# A helical minibinder against UPF0297 protein GX291_04550

The starting design was an 81-residue minibinder that laid two helices against the target, UPF0297 protein GX291_04550 from Bacillota. All structures and outcomes here were predicted by computer, and none was measured.

Target: MSENLNNTMKYDGFQEQELSMSEVIRIVYRALKERGYEPENQIVGYILSGDPTYITSHNDARKLVRQVERDDLLAAILKSYIENEKIAE

Starting design: MSEKQKEAYEALLKELKRVVRATSKEVDEIRENSELSEEEKEKLIKKTIKQGEKELKQLLKNYIKEIELIKEEEEEEEENQ

Backbone model:
């Protein structure tokens, strides 16, 4: 006999943990490094090609990059660079 | 950040996004080209990505130069008051 679990949708509108772009970049970079890649080359390849296979599946990094827009990833990297180099001071 | 600097940054961001999308489209076209061997596709895709990278670097260099020119203009305006 199957259990008749009610089909009422459970709403869990509380805490979704969203990773910041900095955290995404950090996880992806480390995963690539642990798999022996040069992470900068792989991230550039992914951003420019749109092909997620440039990103290792290790530590779910490939799944993670599919959850963000490549444009947003690029924008976050650019913003960090400009701030660190004080270009618009 | 001045309004001119903000406009330059937004223009840079827009152009970087355009290059990314154009590069990705070209890569897709190479992958869909049945007249190319897998070795030829790999070589052309690497070349296409490299060209996109060059374009992104050039856009950033142009932005840095533009920011320096904006700073110079704003300094001259202050000195002429």
């Amino acid at each position: 006999m199957s259990e008749n679990l009610n089909n009422t949708m459970k709403y869990d509108g509380f805490q979704e943990q969203e990773l910041s772009m900095s955290e995404v970049i950090r996880i992806v970079y480390r995963a690539l490094k642990e798999r022996g890649y040069e992470p900068e080359n792989q991230i550039v390849g992914y951003i420019l090609s749109g092909d997620p296979t440039y990103i290792t599946s290790h530590n779910d990094a490939r799944k993670l990059v599919r959850q963000v827009e490549r444009d947003d990833l690029l924008a976050a990297i650019l913003k960090s660079y400009i701030e660190n180099e004080k270009i618009a001071e | 950040m001045s309004e001119k600097q903000k406009e330059a940054y937004e223009a840079l961001l827009k152009e970087l996004k355009r290059v990314v999308r154009a590069t990705s489209k070209e890569v897709d076209e190479i992958r869909e080209n049945s007249e190319l061997s897998e070795e030829e596709k790999e070589k052309l895709i690497k070349k296409t990505i490299k060209q996109g990278e060059k374009e992104l670097k050039q856009l950033l260099k142009n932005y840095i130069k533009e920011i320096e020119l904006i700073k110079e203009e704003e300094e001259e305006e202050e000195e002429n008051q």

Binder helix 1 ran from target I82 and L78, past D71, to L48 and D51, with binder R21 and R31 forming salt bridges to the aspartates. Helix 2 returned from the target's L48 region to its C-terminal tail, I87 to E89.

## Q5M and S24T

In binder helix 1, Q5 grazed target A88, while S24 hydrogen-bonded to target R70 and the L48 backbone. Computed binding went up, and both mutations were carried forward. M5 packed against A88, and T24 kept serine's hydrogen bonds while adding contact with target S49. Either gain in packing could have helped.

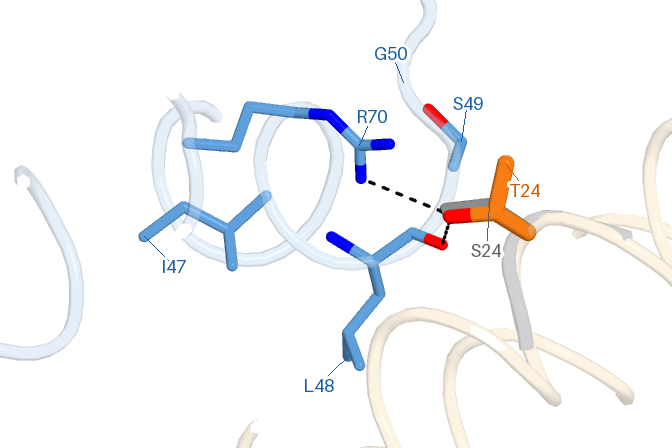
S24T beside target L48, S49 and R70, with the old side chain gray, the new one orange and target residues blue. Here and below, any dashes link polar atoms that lie close in one sampled model; the text counts only contacts that most of the models share.

## E53R and L60N

On binder helix 2, E53 rested against target V44 and L60 against target Y81. Computed binding fell sharply, and the pair was discarded. The variant could not be placed reliably on the target. Reversing a charge or making a hydrophobic contact polar could each have been responsible.

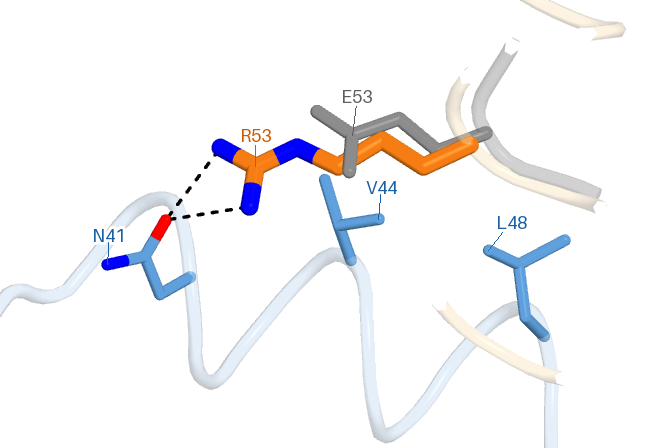
E53R near target N41, V44 and L48.

## T24S and K71R

Binder T24 touched target L48, S49 and R70. K71, on helix 2, hydrogen-bonded to the backbone of target I87 and E89 and packed against A88. With these mutations computed binding went down, so neither was kept. The hydrogen bonds survived, but the packing on S49 and A88 did not, which may explain the decline.

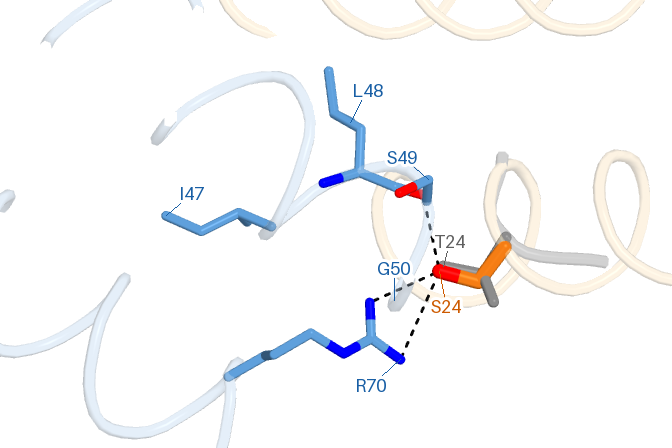
T24S beside target L48, S49 and R70.

## K17V and K71A

Binder K17 lay against target D71 from helix 1, and K71 held the target's tail. The variant was set aside after a large drop in computed binding. V17 still touched D71, but A71 made no lasting contact, and binder L60 left target Y81. Alanine's inability to hydrogen-bond through its side chain was a plausible cause, though it was not tested alone.

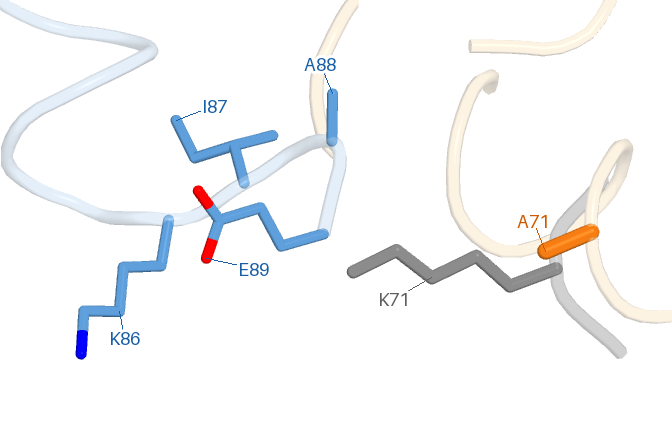
K71A beside target K86 to E89.

## T24V

Binder T24 hydrogen-bonded to target R70 and the L48 backbone. Computed binding plunged with valine, and threonine stayed. No dependable bound arrangement emerged. Valine has nearly the same shape but a methyl in place of the hydroxyl, so the hydroxyl's hydrogen bonding probably anchored this region.

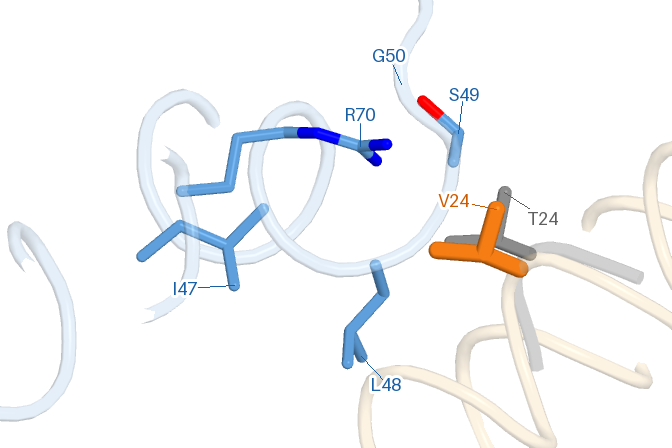
T24V among target I47 to G50 and R70.

## G52W and Y63L

In binder helix 2, G52 only brushed target L48, and Y63 packed against target I82. Computed binding went far down, ruling out the pair. The binder's placement became uncertain. Tryptophan may have crowded a spot that had held no side chain, or leucine may have covered I82 less well than the ring.

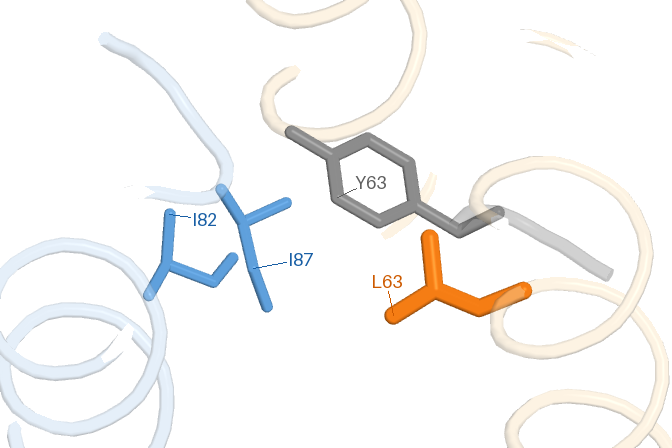
Y63L near target I82 and I87.

## M1V and I67L

M1, at the binder's N-terminus, lightly touched target A88, while I67 of helix 2 leaned on target I87. The mutations lowered computed binding and were dropped. L67 still met I87, but V1 had no consistent contact and binder M5 lost A88. Looser packing around the target's tail may have been the cost.

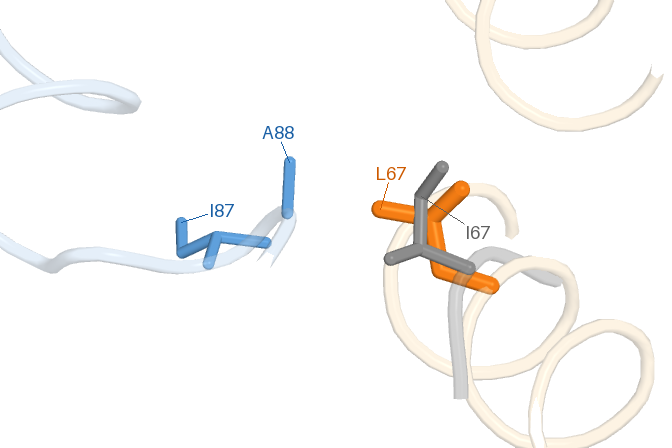
I67L next to target I87 and A88.

## L56M

Binder L56, in helix 2, packed against target L48. Methionine raised computed binding, and this variant became the best design so far. M56 touched the same residue, so the contacts alone did not explain the gain. Its flexible, unbranched chain may have fitted around L48 more comfortably.

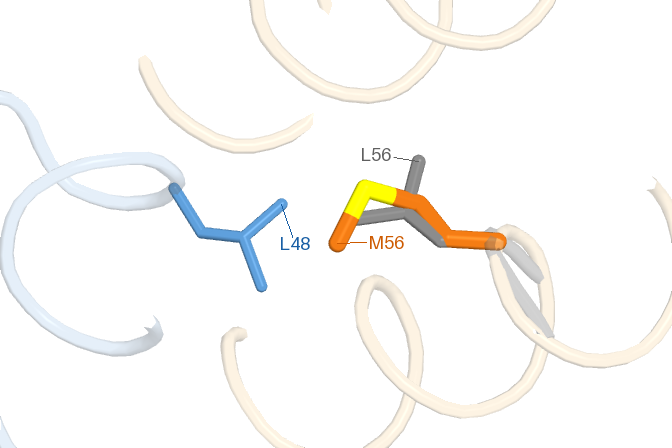
L56M against target L48.

## Y9L

Binder Y9, in helix 1, spanned target L78 and I82. Computed binding dropped steeply, so tyrosine was retained. L9 scarcely reached either residue, and binder L16 and L60 lost their contacts with target L78 and Y81, respectively. The large ring seemed to cover this hydrophobic patch and help seat its neighbors.

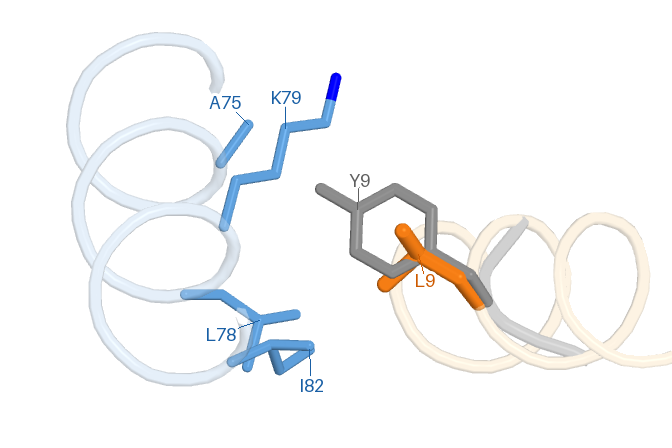
Y9L facing target A75, L78, K79 and I82.

## K17L

Binder K17 packed against target D71. Computed binding held about level, and the mutation was not adopted. L17 kept that contact and also reached target L74. The positive charge appeared dispensable here, although the added hydrophobic contact brought no clear benefit.

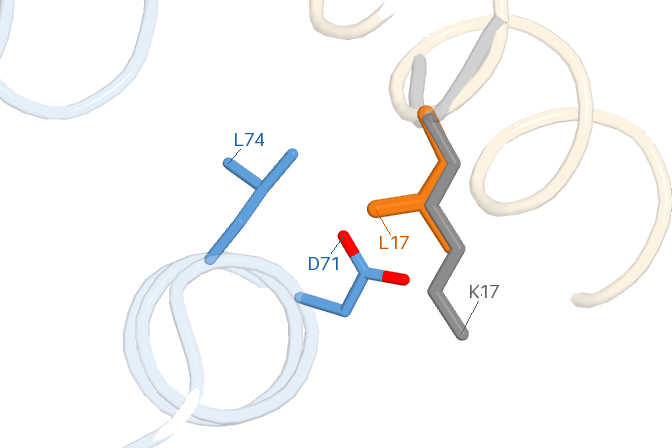
K17L beside target D71 and L74.

## L60E and I64V

Along binder helix 2, L60 sat against target Y81 and I64 against target I87. A steep fall in computed binding left the best design so far unchanged. E60 still packed on Y81 and gained a hydrogen bond to it, while V64 only skimmed I87. That bond may not have repaid the cost of partly burying a charge, and the shorter valine may have added to the loss.

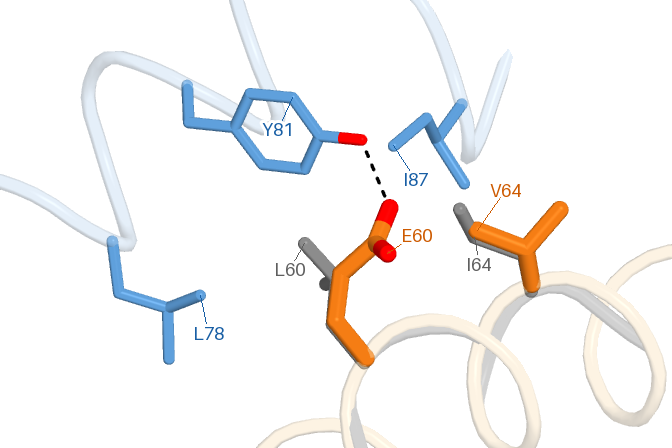
L60E and I64V near target L78, Y81 and I87.

## K71R

Binder K71 bonded to the target's tail backbone and touched A88. Arginine alone left computed binding essentially unchanged, and lysine was kept. R71 preserved the hydrogen bonds to I87 and E89 without the A88 packing, suggesting that the bonds mattered more. It also pointed to T24S as the likelier cause of the earlier decline with T24S and K71R.

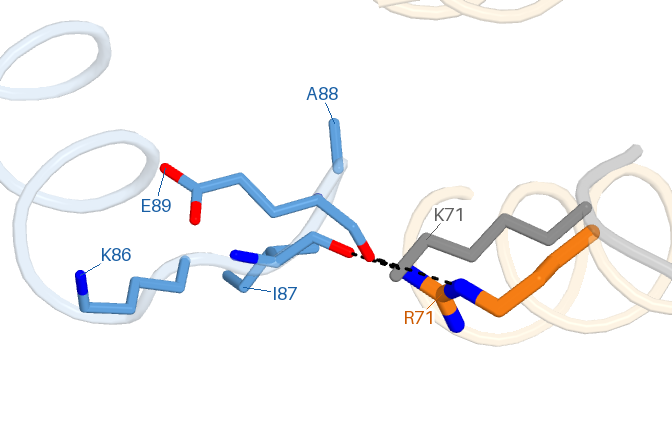
K71R alongside target K86 to E89.

## L13Y and T23Y

In binder helix 1, L13 packed against target A75 and L78, and T23 against target L48. The two tyrosines sent computed binding far down and were rejected. Y13 kept A75 and hydrogen-bonded to the target D71 backbone, but lost L78. Y23 hardly met L48, and binder I49 lost it too. The rings were probably too bulky for one or both sites.

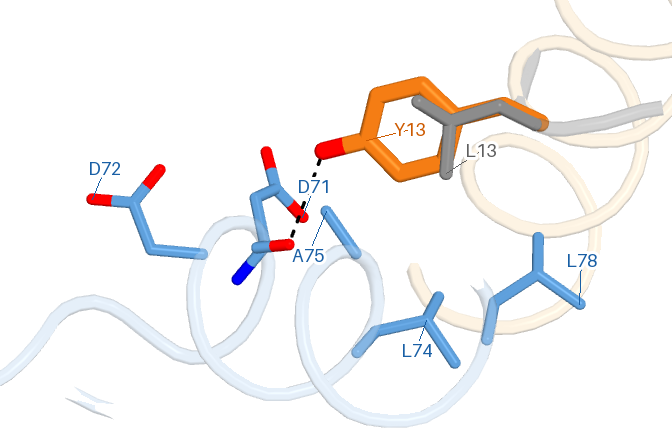
L13Y near target D71, A75 and L78.

## L16R and I49T

Binder L16 touched target L78 from helix 1, while I49 touched target L48, S49 and Y54 from helix 2. Computed binding decreased greatly, and neither mutation went forward. The prediction gave no trustworthy complex. Both mutations put polar groups where hydrophobic packing had been, so either could have done the damage.

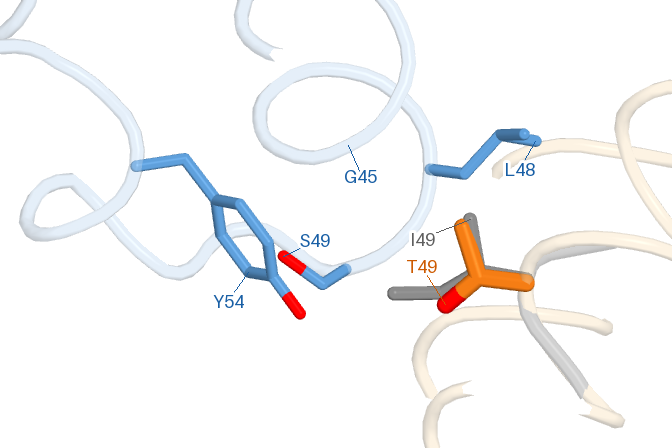
I49T near target L48, S49 and Y54, with the variant laid onto the earlier design's pose.

## L13I and K71R

Binder L13 contacted target A75 and L78, and K71 contacted the target's tail. This pair was also passed over, with computed binding much lower. I13 kept leucine's partners and R71 kept the hydrogen bonds, but binder Y9 lost target L78 and binder L60 lost target Y81. Since K71R alone was neutral, L13I was the likely cause, perhaps because branching near the backbone disturbed the surrounding fit.

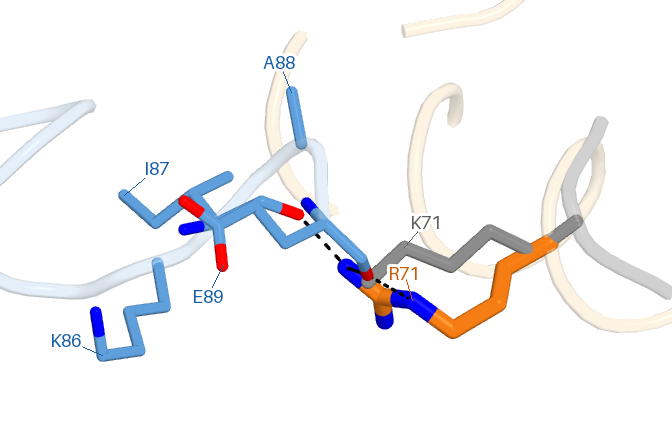
K71R next to target K86 to E89.

## I64A

Binder I64 packed against target I87. Shortening it to alanine brought computed binding down, so isoleucine remained. A64 made no stable contact with the target. Together with the faint contact made by valine earlier, this suggested that reaching I87 required a longer hydrophobic side chain.

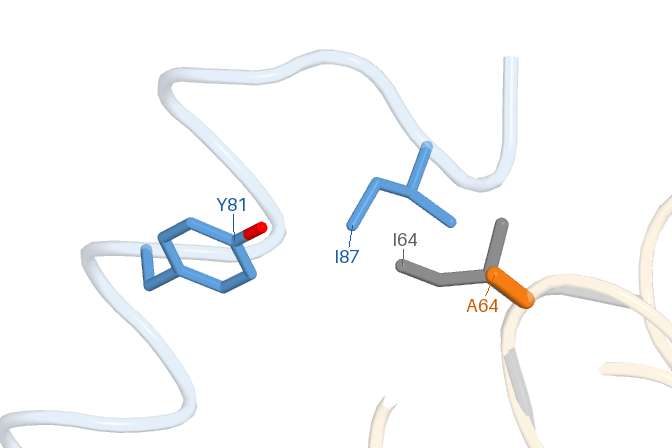
I64A near target Y81 and I87.

## L16F and G52L

Binder L16 rested on target L78, and G52 lay just within reach of target L48. Computed binding went down heavily, and the mutations were not retained. The model found no convincing placement. Both added bulk, so crowding was plausible, but neither position was ever changed alone.

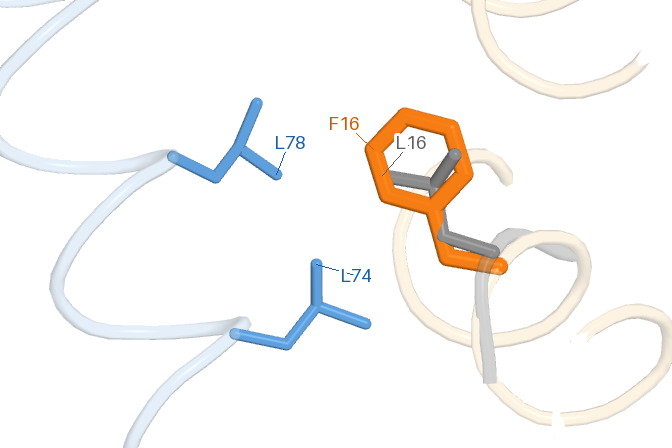
L16F near target L74 and L78, with the variant laid onto the earlier design's pose.

## The final design

The best design overall carried Q5M, S24T and L56M. Its computed binding was far above that of the start, and its interface was predicted with confidence.

Final design: MSEKMKEAYEALLKELKRVVRATTKEVDEIRENSELSEEEKEKLIKKTIKQGEKEMKQLLKNYIKEIELIKEEEEEEEENQ

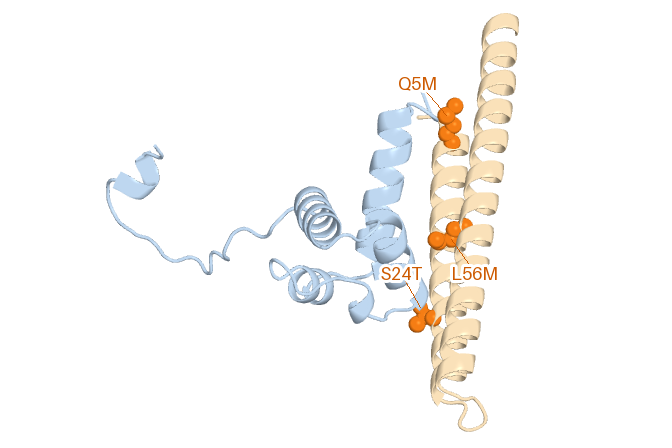
The final complex, with the target pale blue, the binder pale orange and side chains that differ from the start as orange spheres.

## What this target wants from a binder

The predictions favored closely fitted hydrophobic packing with a few polar anchors. Around target L78, Y81 and I82, they favored a large ring at binder position 9 and leucine at 13. Binder L16, L60 and Y63 also packed there, but were changed only in pairs.

Around target L48, they favored a hydroxyl at binder position 24, preferably threonine, and methionine at 56, with T23 and I49 packing nearby. At the target's tail, they favored isoleucine at binder position 64 and lysine or arginine at 71 to bond with the backbone, while M5 and I67 added packing. Binder position 17 accepted lysine or leucine, and the R21 and R31 salt bridges went untested.

The predictions argued against removing the hydroxyl at binder position 24, shrinking 9 or 64, or using isoleucine at 13. Evidence from paired mutations also cautioned against added bulk at 13, 16, 23 or 52, and against polar replacements at 16, 49 or 60, even where a new hydrogen bond formed.